The target was a DUF4377 domain-containing protein from Gammaproteobacteria, possibly a single domain of the full protein. The site addressed here combined short strand segments with exposed loops.

Target sequence: MKAPLLLCSALLLSACQSTPATETLYIKSQLADCIGVAPMKCMQVRGQPGESWSFFYQQIEGFTFESGYNYELEVSKEQLTDVPADASSVRYQLIKVVSKQADR

The binder was an antibody Fv, numbered sequentially along each chain rather than by an antibody scheme.

Starting design: VH: QVQLVQSGAEVKKPGASVKLSCKASGYTFTDSIIHWVRQAPGQSLEWLGWIMVNNGETQYSQKFQDRVTITRDTSARTSYMELSSLRSGDTAVYFCARTPQYSIEPRLSYWGKGTLVTVSS VL: DIQMTQSPDSLAVSLGERATINCKSSQSLYRSQQKGNALAWYQQKPGQPPKVLIYWASTRASGVPDRFSASGSGTDFTLTISSLQAADVAVYYCHQLNDYPLTFGQGTKVEIK

Here is the predicted structure of the unmutated complex.
Amino acid sequence: MKAPLLLCSALLLSACQSTPATETLYIKSQLADCIGVAPMKCMQVRGQPGESWSFFYQQIEGFTFESGYNYELEVSKEQLTDVPADASSVRYQLIKVVSKQADR
Amino acid sequence: QVQLVQSGAEVKKPGASVKLSCKASGYTFTDSIIHWVRQAPGQSLEWLGWIMVNNGETQYSQKFQDRVTITRDTSARTSYMELSSLRSGDTAVYFCARTPQYSIEPRLSYWGKGTLVTVSS
Amino acid sequence: DIQMTQSPDSLAVSLGERATINCKSSQSLYRSQQKGNALAWYQQKPGQPPKVLIYWASTRASGVPDRFSASGSGTDFTLTISSLQAADVAVYYCHQLNDYPLTFGQGTKVEIK
């Protein structure tokens, strides 16, 4: 994980602002059957090569999934505060499509 | 707090269409799945379909798929349900209900108060 | 379609006594992925939308009094009100969320005897 554009530094204490964490997200080329409140389709994601795929029920703002492509994305992951109990406390936004490779 | 505010009562003639609205507040609209469910007078509840707000994907009851269209307007935080070719059997209260997209709990947790649609000649 | 059949259609129970409502599905509601039954119970009072009481066949929703409990698995489910109160006069519905269309039982009207 790499720090975003803004460095927090002791030398600039009064100007320091936190930035959203960023991370790499791998997206499998096909949606899978998953079960939310009722049956639906989910993206399959993992954080590193070699990890098991997990269902991803949320959206990534700025990203449009296209079946048939394996993706490596850089995303920002922002912890939201003061959210209602049944709302997601995490927001994902697309920073960069690192790779988009057709799957046969 | 979650609120679903539905449009007012409608009176229609057979053969017409009706378009009902369901405006959401209290949560991020784009993280929602909006269900539409109707109830004829003195009868049980009947599920019509849902829409996934973030991408517009829909699922319809096969019984209604030729006549029902569910849409949304994310800027207005509103879902719409349109039912065409109305007949007297379509007289019912039409509810919208919201679930979070990421939820796996099998229940419809938040409901609007319903809109009465009356179809009479 | 999964058919949902409730029994009885109506039930008159004295205040403080037990009310029992049964729900039977034409197919199993068990989700192997989540290891639970996709069955909810709702209470509906005249002029109001349904209110969820139970989900996962036996899990009480937040704010629902302890006198409401539910059990069952597969195709057979039960809602119990252990000590009926005046506020419990309503129609009760079971609802399956396992396969489309998402069907409801026909309802059970609970009245004070």

On the target, the site included the stretch from D33 to M40, the aromatics F55 and Y57, and the loop from P84 to A87. In the starting design, CDR-H3 reached across these regions, with heavy R98 forming a salt bridge to target D86. CDR-L1 and CDR-L3 lay along target I35 to P39.

All structures and binding outcomes were predicted by computer, and none was measured. Each variant was built on and compared with the template, meaning the best design up to that point.

Heavy E105→F and S109→Y, both in CDR-H3, scored above the starting design and became the template. Heavy S109 had made no lasting contact, whereas the tyrosine lay against target A85 and D86, plausibly because its ring could reach and cover the loop. Position 105 only grazed target V37 with either side chain. Heavy V2 also took over from heavy Y27 in contacting target P84. The new contacts pointed to the tyrosine, although the two mutations were not tested separately.

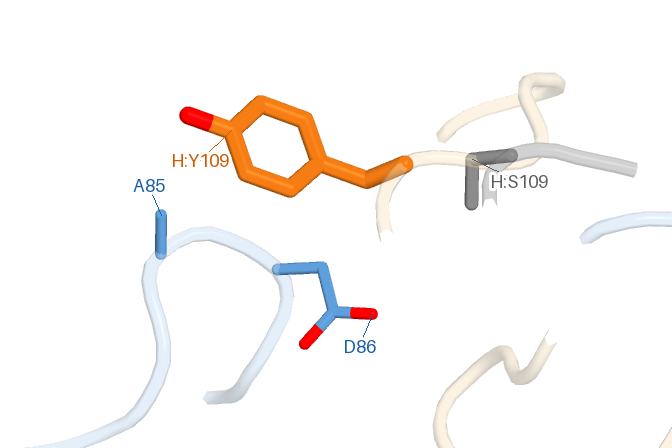
Heavy S109→Y is shown with target A85 and D86, with the old side chain in gray, the new one in orange and target residues in blue. Throughout, dashed lines are the polar contacts of just the one model drawn; some don't hold up in repeat predictions, and the text doesn't count them.

Heavy S103→K and I104→L, combined with light L97→F, scored far below the template. No reliable complex was predicted. In the template, heavy S103 had shared a backbone hydrogen bond with target V37, heavy I104 had rested on target Y57, and light L97 in CDR-L3 had skirted target V37 to P39. A long cation or a larger ring may have crowded this mostly nonpolar region.

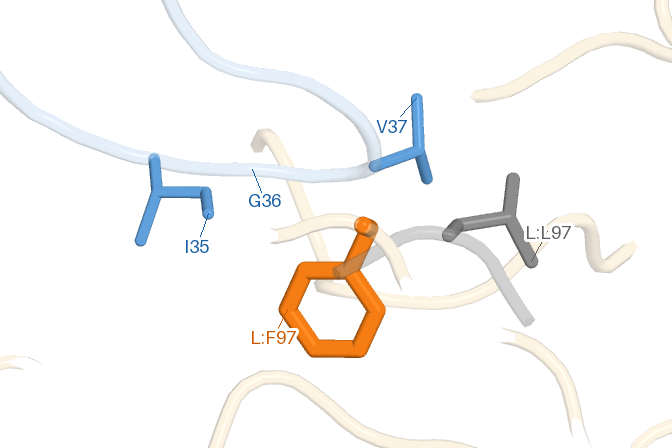
Light L97→F is shown with target I35, G36 and V37.

With heavy P100→I, heavy Y102→F and light L97→A, computed binding went down sharply, and the model could not place the antibody with confidence. Heavy P100 had sat against target D86 and A87, and heavy Y102 against target M40 and Y57 to Q59. The variant removed a backbone constraint, a hydroxyl and some hydrophobic bulk at once, so the cause remained unresolved.

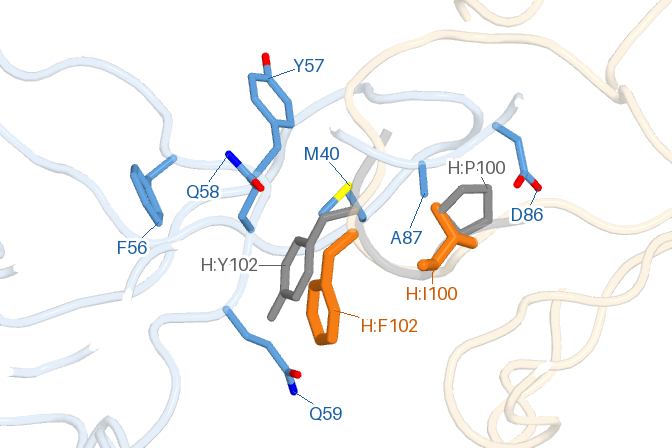
Heavy Y102→F and P100→I are shown with target M40, Y57 to Q59, D86 and A87.

A variant carrying heavy R98→G, P100→V and Y102→F with light Y100→F underperformed in silico. Glycine abolished the salt bridge to target D86, and heavy R107 and Y109 also lost contact with that aspartate. Heavy F102 no longer reached target M40. Light F100, lacking the hydroxyl, lost the hydrogen bond to the target P39 backbone and the contact with target A38. Heavy V100 added a backbone hydrogen bond to target D86 and packing on target P84, but these gains apparently did not offset the losses.

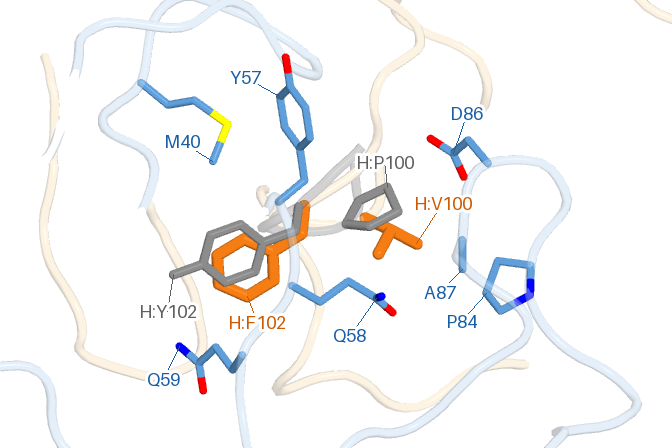
Heavy Y102→F and P100→V are shown with target M40, Y57 to Q59, P84, D86 and A87.

Heavy I104→Y together with light Q34→N was predicted to be harmful. The tyrosine still packed against target Y57, so its extra bulk brought no new partner. In CDR-L1, light Q34 had hydrogen-bonded to target Y57 and the target I35 backbone, while the shorter asparagine only brushed I35. The lost bonds offered a possible explanation for this pairing, although the larger ring could also have contributed.

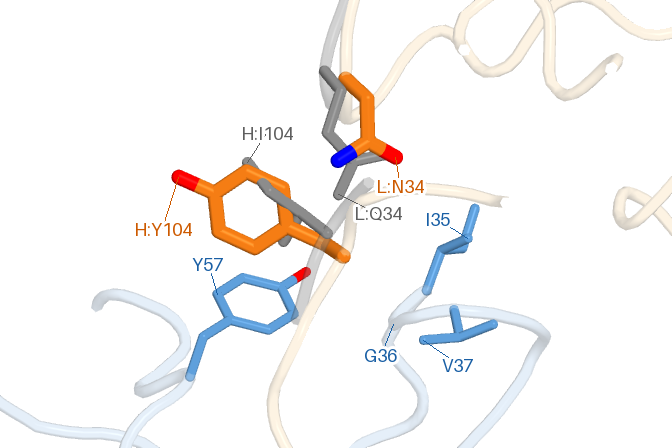
Heavy I104→Y and light Q34→N are shown with target I35, G36, V37 and Y57.

Heavy Y102→K with light L97→R made the antibody much less likely to bind, by the model. The complex had no dependable arrangement. Lysine replaced a ring that had spanned target M40 and Y57 to Q59, and arginine introduced a charge beside target V37, A38 and P39. Neither patch offered an acidic side chain, which may have left the new charges uncompensated.

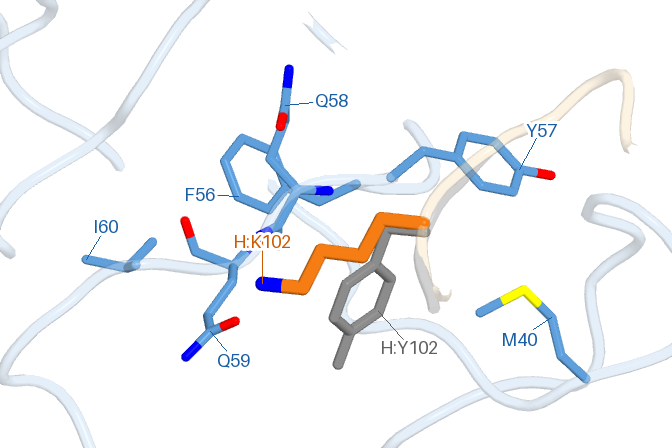
Heavy Y102→K, laid onto the template's pose, is shown with target M40 and F56 to I60.

Heavy D31→H in CDR-H1, with heavy R98→M, P100→K and Q101→D in CDR-H3, scored far below the template and gave no trustworthy binding geometry. Heavy D31 and Q101 had been marginal, near target Q59 and M40 respectively. Methionine could not reproduce the salt bridge to target D86, and a lysine at the nearby position 100 evidently did not rescue the design. The individual effects could not be separated.

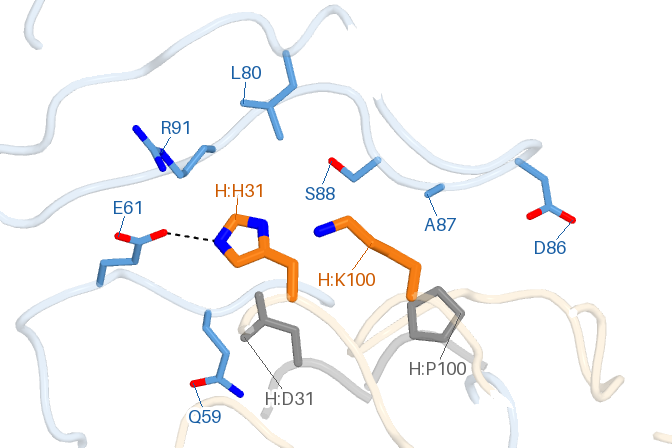
Heavy P100→K and D31→H are shown with target Q59, E61, D86, A87 and S88.

Computed binding went down with heavy P100→T and Y109→T. Heavy T100 hydrogen-bonded to the target D86 backbone and kept the contact with target A87. Heavy T109, however, hardly reached D86, whereas the tyrosine had covered both it and target A85. Heavy R107 also came away from D86. Reduced coverage of the loop probably outweighed the new bond.

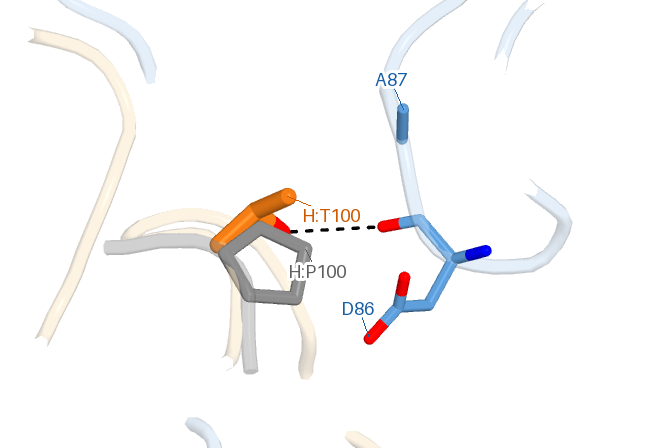
Heavy P100→T is shown with target D86 and A87.

Heavy T99→S and Y109→S, with light L102→F, were predicted to be strongly harmful. The model did not settle on a complex. Heavy T99 had contacted target V37, and light L102 in CDR-L3 had contacted target A38. Losing the ring at heavy 109 again was a plausible contributor, but the starting design had docked with serine there, so this was at most a partial explanation.

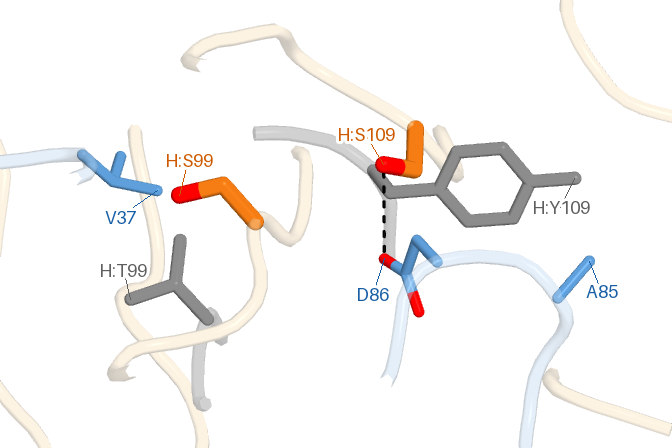
Heavy Y109→S and T99→S are shown with target V37, A85 and D86.

Heavy W50→Y, M52→Q and S103→T, together with light Q34→N, outperformed the template in silico and replaced it. The two CDR-H2 positions had made no persistent contact, and both now packed against target A38, while heavy I33 reached target V37. These gains suggested a closer fit around the small nonpolar side chains. They came despite heavy T103 losing the backbone bond to V37 and heavy Y102 withdrawing from target Y57 to Q59. Light N34 this time held a hydrogen bond to Y57, and light Q33 bonded to the target I35 backbone, so the asparagine's behavior seemed to depend on its surroundings.

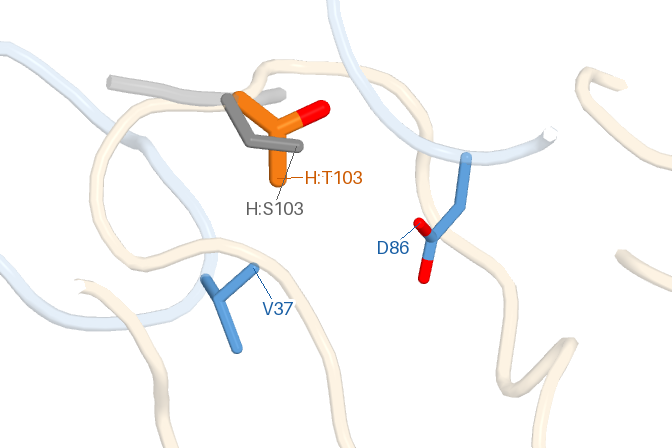
Heavy S103→T is shown with target V37 and D86.

The variant with heavy I104→P and light L102→F was more likely to bind, by the model, and was carried forward. Proline kept the packing on target Y57 and may have stiffened CDR-H3 in a suitable shape. Light F102 lightly touched target V37, where the leucine had by then lost contact. Heavy Y50 gained packing on V37 and light R31 bonded to the target G36 backbone, although other contacts were lost, including a bond from heavy R107 to the target A85 backbone.

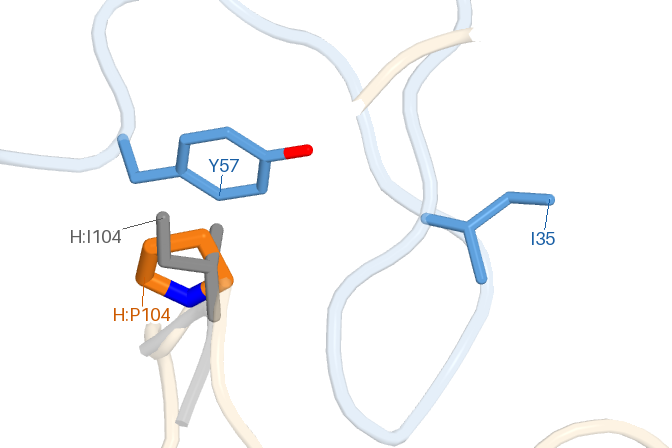
Heavy I104→P is shown with target I35 and Y57.

Heavy T103→S with light R31→H scored below the template. Serine restored the backbone bond to target V37, but heavy I33 and Y50 stopped packing on that valine. Light H31 lay against target C34 and I35 in place of the arginine's hydrogen bond to the target G36 backbone. Side-chain packing around V37 and the long arginine donor may have been worth more than the contacts that replaced them.

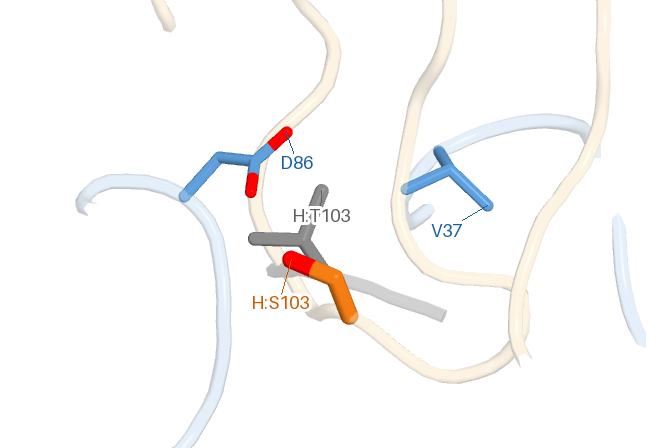
Heavy T103→S is shown with target V37 and D86.

Heavy P104→T combined with light R31→Q underperformed by a wide margin in silico. Threonine still contacted target Y57 but lacked proline's rigidity. Glutamine lost the bond to target G36 and only grazed target I35. As in the preceding variant, the backbone bond between heavy 103 and target V37 returned while heavy Y50 left that valine. These modest shifts did not fully explain the size of the drop.

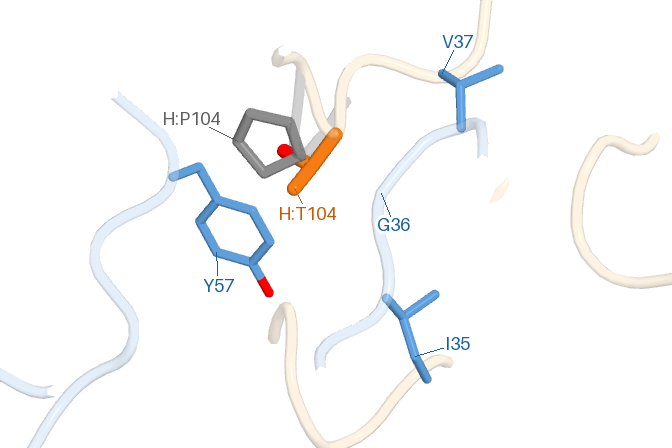
Heavy P104→T is shown with target I35, G36, V37 and Y57.

With heavy T99→S, heavy P100→N and light A38→V, computed binding went up, and the variant became the template. Heavy N100 packed on target D86 and hydrogen-bonded to its backbone, giving up the proline's contact with target A87. Threonine had made a similar bond earlier, but here heavy Y109 remained in place. Heavy S99 loosened its contact with target V37 as heavy P106 gained one. Light 38 stayed clear of the target, so any effect there was presumably indirect. Both heavy T99→S and light L102→F were now present, indicating that the pair was tolerated in this background.

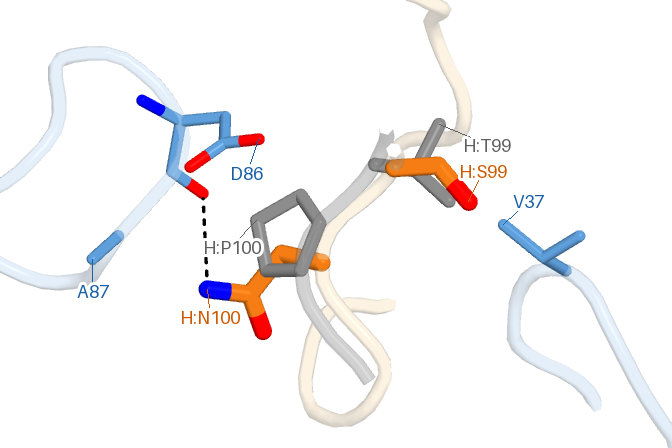
Heavy P100→N and T99→S are shown with target V37, D86 and A87.

Heavy R98→S, Y102→P and P104→H scored far below the template and yielded no credible complex. Serine removed the charge that paired with target D86, and histidine replaced the proline resting on target Y57. Heavy Y102 had become peripheral to target M40 and Y57, but a proline there could have distorted CDR-H3.

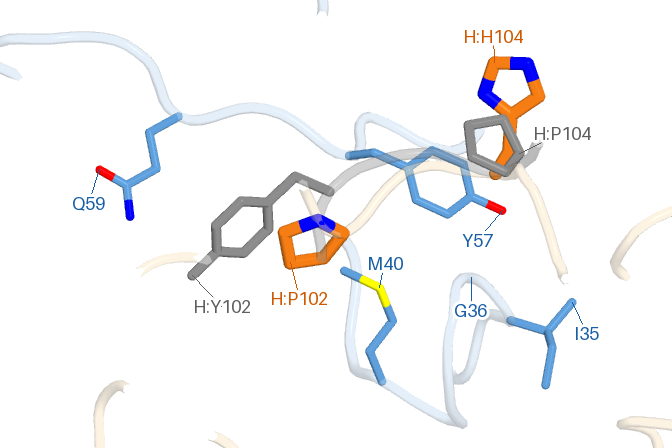
Heavy P104→H and Y102→P are shown with target I35, G36, M40, Y57 and Q59.

The best design overall was the template produced by heavy T99→S, heavy P100→N and light A38→V. It retained heavy W50→Y, M52→Q, S103→T, I104→P, E105→F and S109→Y, and light Q34→N and L102→F. It scored far above the starting design, with a confidently predicted interface.

Final design: VH: QVQLVQSGAEVKKPGASVKLSCKASGYTFTDSIIHWVRQAPGQSLEWLGYIQVNNGETQYSQKFQDRVTITRDTSARTSYMELSSLRSGDTAVYFCARSNQYTPFPRLYYWGKGTLVTVSS VL: DIQMTQSPDSLAVSLGERATINCKSSQSLYRSQNKGNVLAWYQQKPGQPPKVLIYWASTRASGVPDRFSASGSGTDFTLTISSLQAADVAVYYCHQLNDYPFTFGQGTKVEIK

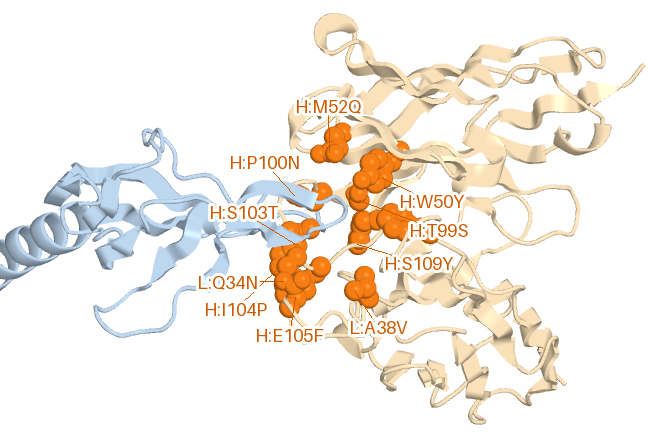
The whole final complex is shown with the target in pale blue, the binder in pale orange and side chains that differ from the start as orange spheres.

The predictions favored a binder that held three parts of this target, although mutations always came in groups and the positional preferences were therefore inferences. At the target P84 to A87 loop, they favored a positive charge from heavy R98 against D86, aromatic cover from heavy Y109 and Y110, and a compact hydrogen-bonding side chain, heavy N100. Around target V37 and A38, they favored close packing by uncharged side chains: heavy I33, Y50, Q52 and P106, and light F102. Along target D33 to G36, they favored long polar donors to the backbone, light R31 and Q33, with light N34 and heavy P104 engaging the neighboring target Y57.

The changes to avoid were those seen only in lower-scoring variants: removing heavy R98 or light R31, shrinking heavy Y109, replacing heavy Y102 or light L97, and placing lysine at heavy 100, 102 or 103. An added hydrogen bond did not by itself raise predicted binding, particularly when packing around target V37 or D86 was lost with it.